Researcher: The target is a bacterial iron-sulfur cluster assembly accessory protein.

Target sequence: MPVTLTETAASEVKRILGEQSVPDGTVLRVGVKGGGCSGFSYDLNFDSETSEKDRVTDFFGVKLAIEKKFDPYLDGTVIDFVTNDLGQRGFKFTNPNVVKSCGCGSSFSV

Starting nanobody, numbered sequentially along the chain: DVQLVESGGGLVQPGGSLRLSCAASESISSLRFLAWYRQGPGEQRELVAVIWRDGSTNYADSVKGRFTISRDNAKNMVYLLMSNLRPEDTAVYYCNRNIFGPWGQGTQVTVSS

The two are predicted to dock like this:
């Protein structure tokens, strides 16, 4: 299973965008780029276009687009929205391909 | 990795105006989503205004008609022109290219009589 977005994460995406009119067909694009403290970072954008190179999946009304070339980096990743023990809320990436991650959670190595 | 730095906040009277600036470290011309957010004391961060690559804009209902987002691709800048400011607009304002972060330090806007 490539990448999943939990119901709580999808709800937070919709809450953030919910007062705004967004173009029909808007997708949340998740990718990988070089950089960050561990060599790779998640590349997160909104996009209105997809192609046959993309895997597009709907999670609770949020369309997630991932270019298939990123499967080795992202396969099995779960994007969640959680509250930590200190009451802080944020998006959490749980990526089974990660060998090492930065303490911030936004960069990794494989 | 595009770095975004907010500036232009300050203390202003109700009914006043401010222009916030967001300076990017790299070209913004390809970015499809650029937005201003704000976070008041004890509140969650909320989306205020969006500007898309095609120039279209969206606003939260609370700021519609008073705030204008714009982008200057030649200068790699995003702006938020705030007019007719109210005490309820008091917050730290952030710009970002997504909804996940990382987040900058933001710029404080305080509207007080």
């Amino acid at each position: 299973m490539p990448v999943t977005l939990t119901e709580t994460a999808a709800s937070e995406v919709k809450r953030i965008l919910g007062e705004q009119s967004v173009p029909d067909g808007t997708v949340l694009r998740v990718g990988v780029k070089g950089g960050g403290c561990s060599g790779f970072s998640y590349d997160l954008n909104f996009d209105s276009e997809t192609s046959e190179k993309d895997r597009v999946t709907d999670f609770f009304g949020v369309k997630l687009a991932i270019e298939k070339k990123f499967d080795p980096y992202l396969d099995g990743t779960v994007i969640d929205f959680v509250t930590n023990d200190l009451g802080q809320r944020g998006f959490k990436f749980t990526n089974p391909n990660v060998v090492k991650s930065c303490g911030c959670g936004s960069s990794f190595s494989v | 990795d595009v770095q975004l730095v907010e500036s232009g906040g300050g203390l202003v009277q109700p009914g006043g105006s401010l222009r916030l600036s967001c300076a990017a470290s790299e070209s913004i011309s390809s970015l499809r989503f650029l937005a201003w957010y704000r976070q008041g004391p004890g509140e969650q961060r909320e989306l205020v205004a969006v500007i898309w690559r095609d120039g279209s804009t969206n606003y939260a209902d609370s700021v519609k008609g008073r705030f204008t987002i714009s982008r200057d691709n030649a200068k790699n800048m995003v702006y938020l022109l705030m007019s007719n400011l109210r005490p309820e607009d008091t917050a730290v304002y952030y710009c970002n290219r997504n909804i996940f972060g990382p987040w900058g330090q933001g710029t404080q806007v305080t509207v007080s009589s």

Modeller: Every structure and binding effect here is a plausible computed estimate, not a measurement.

Researcher: Is complex formation favoured or disfavoured by the nanobody mutations p.Phe33Leu/p.Asn58Arg/p.Phe100Trp?

Modeller: Disfavoured, in the prediction. In the parent sequence, Phe33 in CDR1 rests against target Leu17 and Phe46, and Asn58 in CDR2 hydrogen-bonds to the backbone of target Ser21. Phe100 in CDR3 sits among the target's hydrophobic Leu28, Leu44, Phe91 and Phe93. The candidate has no reliable placement, so the damaging change cannot be identified.

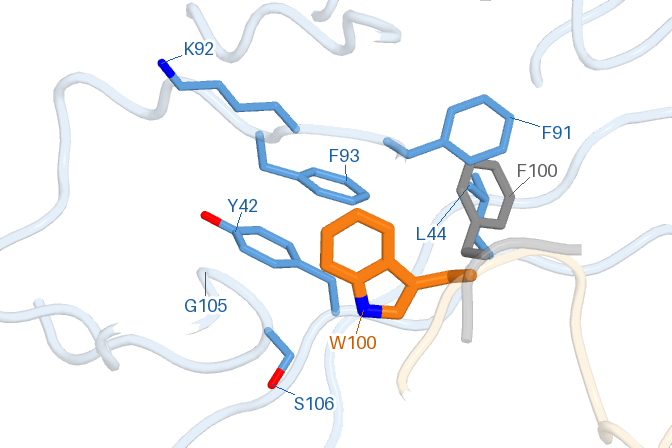
Mutation p.Phe100Trp near target Leu44, Phe91 and Phe93, with the old side chain gray, the new one orange and target residues blue. In every panel, a dashed line is a polar contact in that particular model; the text follows the consensus of the predictions, so the two can differ.

Researcher: Would p.Arg32Thr/p.Tyr59Trp be preferred over the parent sequence?

Modeller: No, predicted binding is about equal. In CDR1, Thr32 gives up arginine's salt bridge to target Asp47 but lies against target Phe46, Asp47 and Ser48. In CDR2, Tyr59 only grazes target Gln20, whereas Trp59 hydrogen-bonds to it through its backbone. Gains and losses may cancel, and the parent sequence stays.

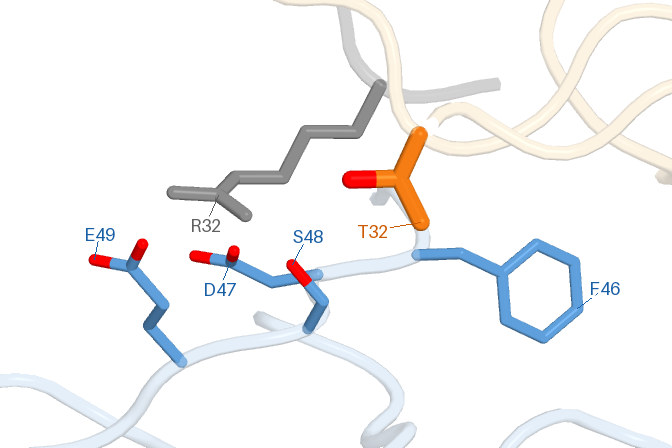
Mutation p.Arg32Thr near target Phe46, Asp47 and Ser48.

Researcher: Does p.Phe33Leu/p.Asn98Trp bind more tightly or more loosely?

Modeller: Much more loosely, by the prediction. Leucine removes the ring that meets target Leu17 and Phe46, while tryptophan adds bulk in CDR3 where Asn98 just brushes target Leu44. Either could disturb the fit, but the modelled complex is too uncertain to say.

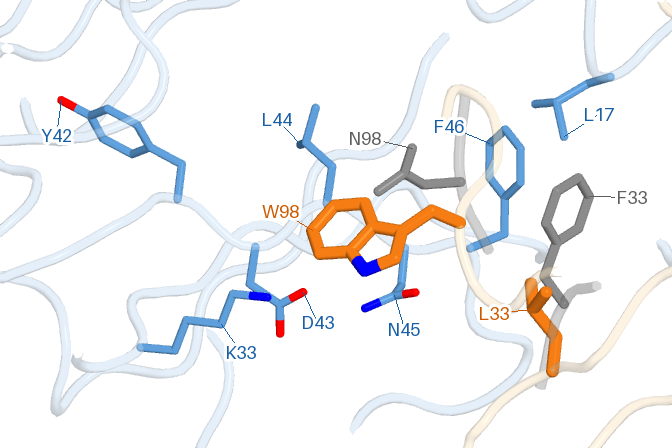
Mutations p.Phe33Leu/p.Asn98Trp near target Leu17, Leu44 and Phe46.

Researcher: Is p.Arg32Ala/p.Asn98Phe bad news for binding?

Modeller: Yes, predicted binding suffers badly. Alanine cannot form Arg32's salt bridge to target Asp47, but the threonine candidate tolerates that loss, so it is probably not the whole explanation. Phe98 introduces a ring near target Leu44, though no dependable pose shows where it goes.

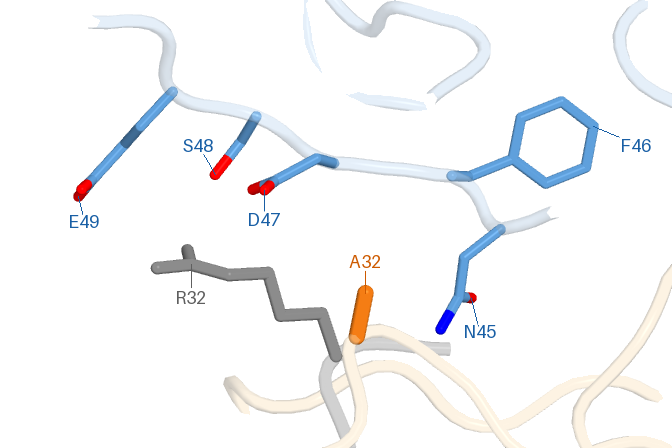
Mutation p.Arg32Ala near target Phe46 and Asp47.

Researcher: Suppose I order p.Tyr59Arg/p.Phe100Leu. Does it bind better or worse?

Modeller: Better, according to the prediction, and it becomes the parent sequence. Leu100 keeps contact with target Leu44, Phe91 and Phe93, trading target Leu28 for Tyr42. Next door, binder Ile99 gains a backbone-to-backbone hydrogen bond with target Leu44, so the smaller side chain may let CDR3 settle against that strand. Arg59 only skims target Gln20 and Ser21, though its contribution cannot be separated.

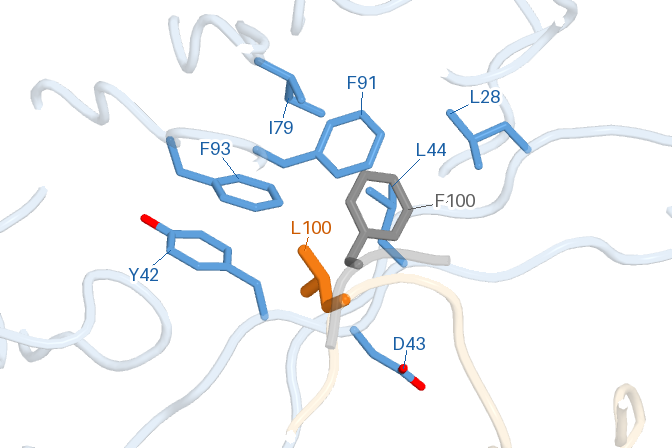
Mutation p.Phe100Leu near target Tyr42, Leu44, Phe91 and Phe93.

Researcher: Would you expect p.Phe33Trp/p.Arg97Pro/p.Asn98His to destabilise the complex?

Modeller: Yes, it is likely destabilised. Trp33 keeps phenylalanine's current contacts with target Asn45 and Phe46 and adds Leu17, while His98 stays as peripheral as asparagine. In CDR3, Pro97 loses arginine's salt bridge to target Asp43, along with its unfavourable closeness to target Lys33. Proline also restricts the backbone, which might misalign the loop.

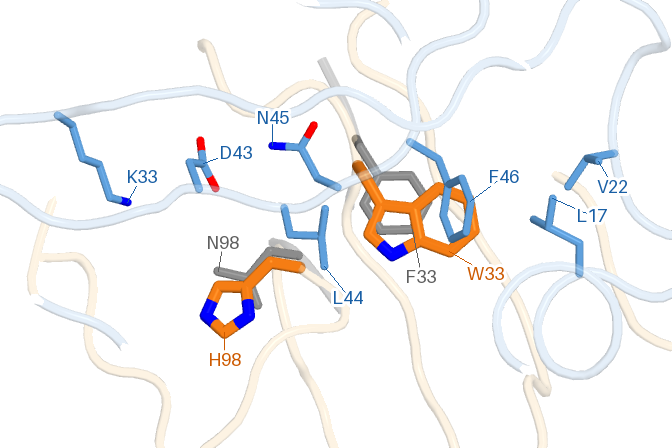
Mutations p.Phe33Trp/p.Asn98His near target Leu17, Leu44, Asn45 and Phe46.

Researcher: Does p.Asn58Leu/p.Arg97His favour or disfavour complex formation?

Modeller: Neither, in the prediction, so the parent sequence stays. Leu58 exchanges the hydrogen bond to target Ser21 for nonpolar contact with target Pro23. His97 loses both the attraction to target Asp43 and the repulsion from target Lys33. New bonds elsewhere, including one from binder Trp52 to the backbone of target Phe46, may compensate.

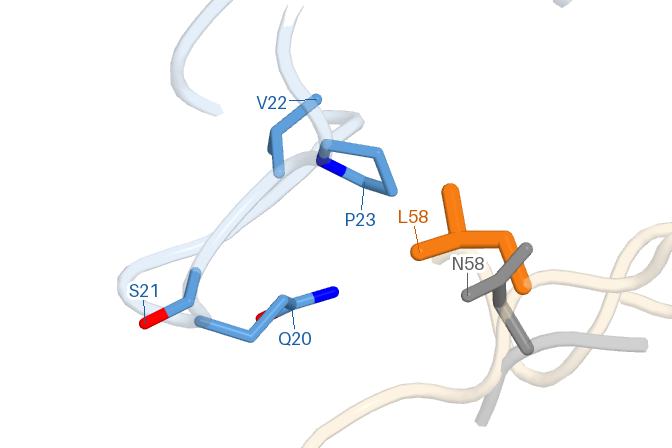
Mutation p.Asn58Leu near target Ser21, Val22 and Pro23.

Researcher: Would p.Trp52Pro/p.Asn58Tyr engage the target better than the parent sequence?

Modeller: No, the parent sequence is predicted to bind better. Trp52 in CDR2 spans target Pro23, Phe46, Asp47 and Ser48, and proline retains only glancing contact. Tyr58 lies along target Ser21 to Pro23 but lacks asparagine's hydrogen bond, and binder Arg97 loses its salt bridge. Removing the broad indole ring is a plausible cause.

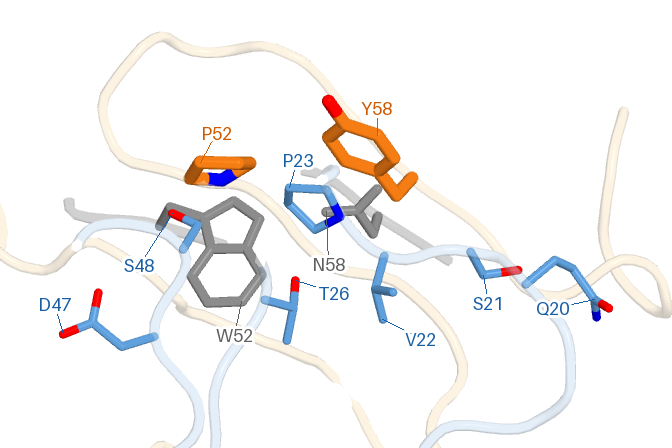
Mutations p.Trp52Pro/p.Asn58Tyr near target Ser21, Pro23, Asp47 and Ser48.

Researcher: Is binding tighter or looser with p.Arg32Thr/p.Phe33Tyr?

Modeller: Looser, as modelled. Thr32 swaps the salt bridge to target Asp47 for a hydrogen bond to the backbone of target Phe46, and escapes repulsion from target Arg29. Tyr33 keeps target Phe46 but loses Asn45. Since Thr32 is tolerated in another pairing, suspicion falls on tyrosine's added hydroxyl.

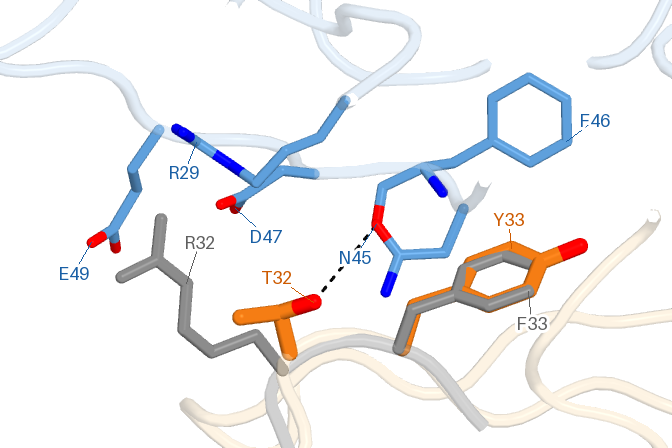
Mutations p.Arg32Thr/p.Phe33Tyr near target Arg29, Asn45, Phe46 and Asp47.

Researcher: Does p.Arg32Asp/p.Arg97Val/p.Ile99Val hurt binding?

Modeller: Yes, severely, in the prediction. Asp32 hydrogen-bonds to target Ser48 but puts a negative charge beside target Asp47, and Val97 cannot pair with target Asp43. Val99 preserves isoleucine's contacts with target Ile16, Leu44, Phe46 and Phe91. Stripping positive charge from opposite this acidic strand and adding repulsion probably costs heavily, even though binder Arg53 picks up the bridge to Asp47.

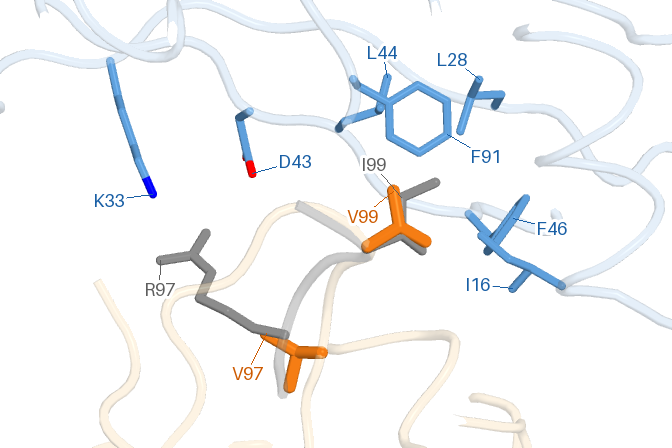
Mutations p.Arg97Val/p.Ile99Val near target Ile16, Asp43, Leu44 and Phe46.

Researcher: If I order p.Phe33Val/p.Asn98Arg, should I expect better or worse binding?

Modeller: Far worse predicted binding. Valine is much shorter than the Phe33 ring that reaches target Asn45 and Phe46. Arg98 brings positive charge to a position close to both target Asp43 and Lys33, so it could attract or repel. No trustworthy pose emerges to separate these effects.

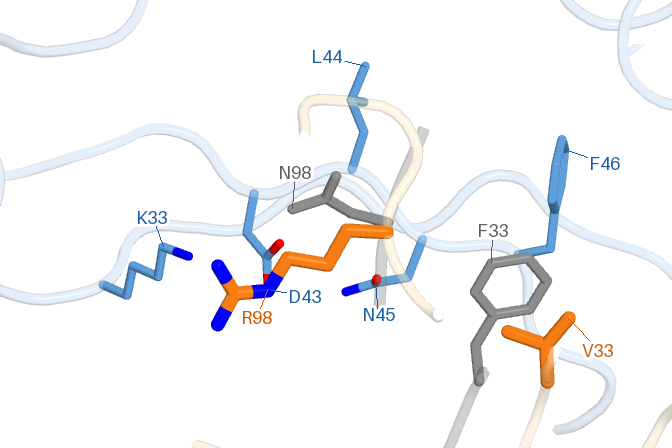
Mutations p.Phe33Val/p.Asn98Arg near target Lys33, Asp43, Asn45 and Phe46.

Researcher: Is p.Arg97Ser/p.Ile99Val expected to destabilise the complex?

Modeller: Yes, it is likely less stable. Ser97 loses the bridge to target Asp43. Val99 keeps its backbone bond to target Leu44 but here falls short of target Ile16 and Phe91. The histidine candidate manages without that bridge, so poorer filling of the hydrophobic site may matter.

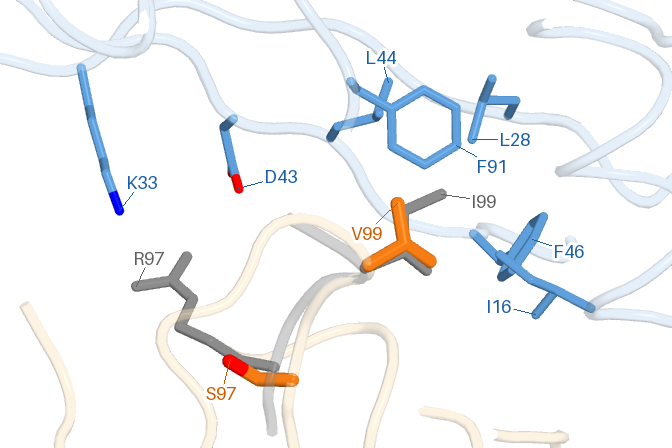
Mutations p.Arg97Ser/p.Ile99Val near target Ile16, Asp43, Leu44 and Phe91.

Researcher: Is complex formation favoured by p.Asn58Lys/p.Leu100Val?

Modeller: No, it is predicted to be disfavoured. Lys58 makes no lasting contact, whereas asparagine engages target Ser21 and Val22. Val100 still meets target Leu44, Phe91 and Phe93 but no longer reaches Tyr42. Both positions give something up, and either could be responsible.

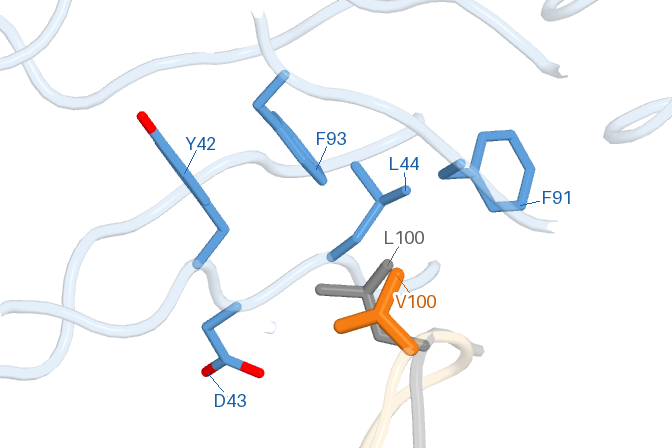
Mutation p.Leu100Val near target Tyr42, Leu44, Phe91 and Phe93.

Researcher: Would p.Arg59Ser/p.Leu100Gln be preferred over the parent sequence?

Modeller: Yes, it is predicted to bind better and becomes the parent sequence. Gln100 loses target Phe93 but still lies against Leu44 and Phe91, and its amide hydrogen-bonds to the backbone of target Tyr42 and Leu44. Satisfying exposed backbone groups may be why a polar residue suits this otherwise greasy site. Ser59 replaces arginine's faint contacts with a bond from its own backbone to target Gln20, which may also help.

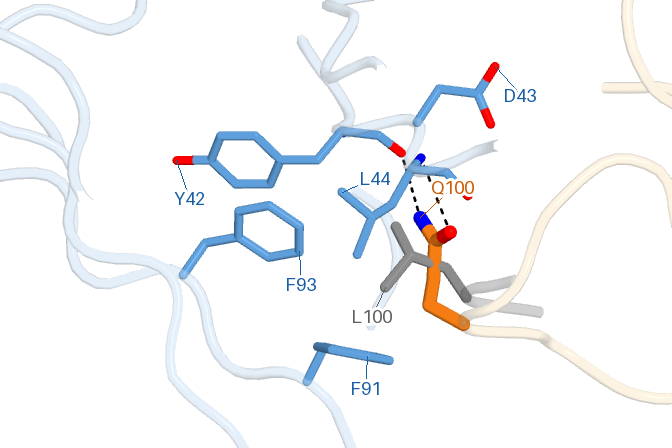
Mutation p.Leu100Gln near target Tyr42, Leu44 and Phe91.

Researcher: Does p.Asn58Asp/p.Ser59Arg/p.Ile99Thr tighten or loosen binding?

Modeller: It loosens predicted binding greatly. Aspartate lacks the amide donor that Asn58 can offer the backbone of target Ser21. Threonine puts a hydroxyl where Ile99 nestles among target Ile16, Leu44, Phe46 and Phe91. These seem likelier causes than Arg59, which an earlier parent sequence carries, but the candidate's placement is unreliable.

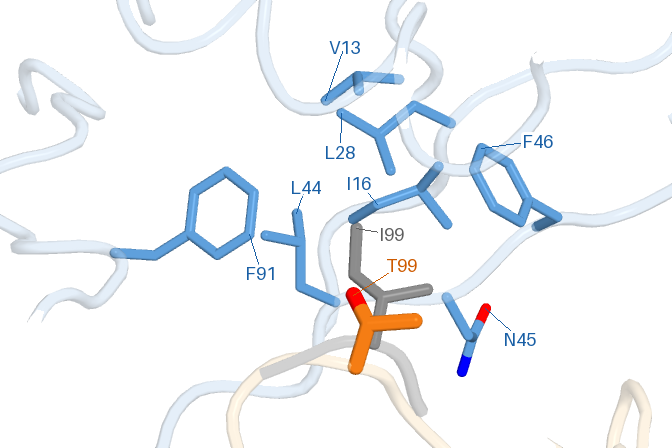
Mutation p.Ile99Thr, laid onto the parent sequence's pose, near target Ile16, Leu44, Phe46 and Phe91.

Researcher: Is p.Ser59His/p.Arg97Thr/p.Asn98Phe bad news?

Modeller: No, predicted binding is about level, and the parent sequence stays. His59 loses the backbone bond to target Gln20, and Thr97 the bridge to target Asp43. In return, Phe98 leans on target Asp43 and Leu44, and binder Trp103 bonds to the backbone of target Val110. Phe98 also appears in a much poorer candidate, so its effect seems to depend on context.

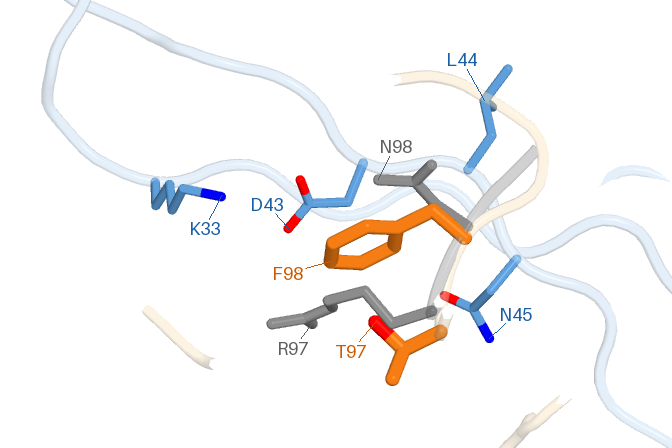
Mutations p.Arg97Thr/p.Asn98Phe near target Lys33, Asp43, Leu44 and Asn45.

Researcher: Before I order p.Arg32Lys/p.Ser59Thr/p.Asn98Gly, does it bind better or worse?

Modeller: Much worse, in the prediction. Lys32 reproduces arginine's contacts, including the bridge to target Asp47, but Thr59 loses the backbone bond to target Gln20. Gly98 makes little contact and may leave CDR3 too flexible. Consistent with that, binder Gln100 loses its hold on target Phe91 and its hydrogen bond to Leu44.

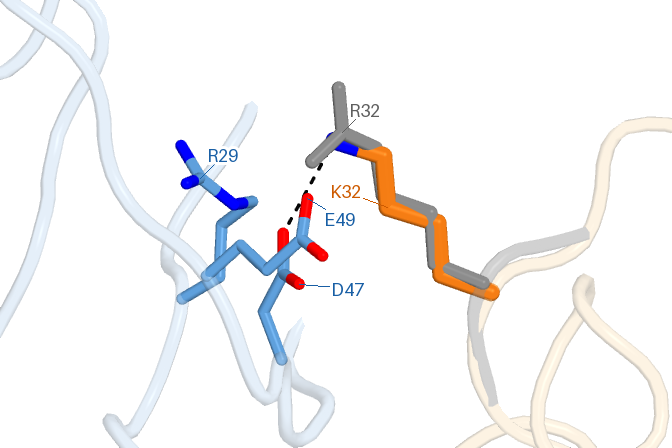
Mutation p.Arg32Lys near target Arg29, Asp47 and Glu49.

Researcher: Would you expect p.Arg32Pro/p.Val50Ala/p.Asn98Arg to destabilise the complex?

Modeller: No, it is likely stabilised, and all three mutations are kept. Arg98 forms a salt bridge with target Asp43, which asparagine only brushes. Pro32 stays against target Asp47 without the repulsion from target Arg29, while binder Arg53 takes over the salt bridge. Position 50 in CDR2 has no stable contact before or after, so any effect is probably indirect. Arg98 fares badly alongside Val33, which suggests its value depends on its surroundings.

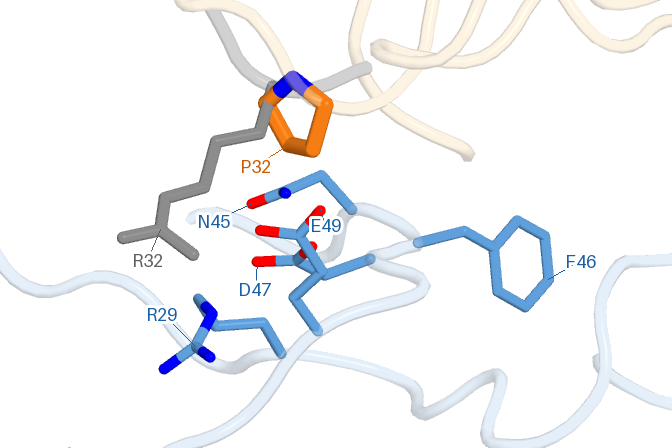
Mutation p.Arg32Pro near target Arg29, Phe46 and Asp47.

Researcher: Which design is best overall?

Modeller: That last candidate, which carries p.Arg32Pro/p.Val50Ala/p.Tyr59Ser/p.Asn98Arg/p.Phe100Gln relative to the start. Its predicted binding is far better, and its interface is modelled with confidence.

Final sequence: DVQLVESGGGLVQPGGSLRLSCAASESISSLPFLAWYRQGPGEQRELVAAIWRDGSTNSADSVKGRFTISRDNAKNMVYLLMSNLRPEDTAVYYCNRRIQGPWGQGTQVTVSS

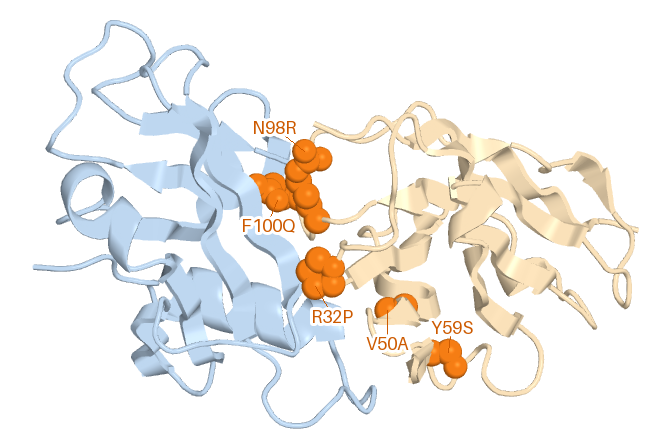
The final complex, with the target pale blue, the binder pale orange and side chains that differ from the start as orange spheres.

Researcher: What does this target want from a binder?

Modeller: The predictions favour a CDR3 fitted against the target strand around Leu44. Binder Ile99 fills the hydrophobic site and pairs with that strand's backbone, while Gln100 adds hydrogen bonds to it. Binder Phe33 and Trp52 supply aromatic contact at target Phe46, and Asn58 and the backbone of Ser59 hold target Gln20.

They also favour positive charge facing the acidic residues: binder Arg97 and Arg98 at target Asp43, and binder Arg53 at target Asp47 and Glu49. Position 32 can then be uncharged, and even Arg97 is replaceable in some combinations.

The changes to avoid are replacing binder Phe33 or Trp52, shrinking Ile99, putting glycine at 98, introducing a charge at 58, or placing an acid beside target Asp47. Each appears only in candidates predicted to bind worse, though always alongside other mutations, so the individual blame remains an inference.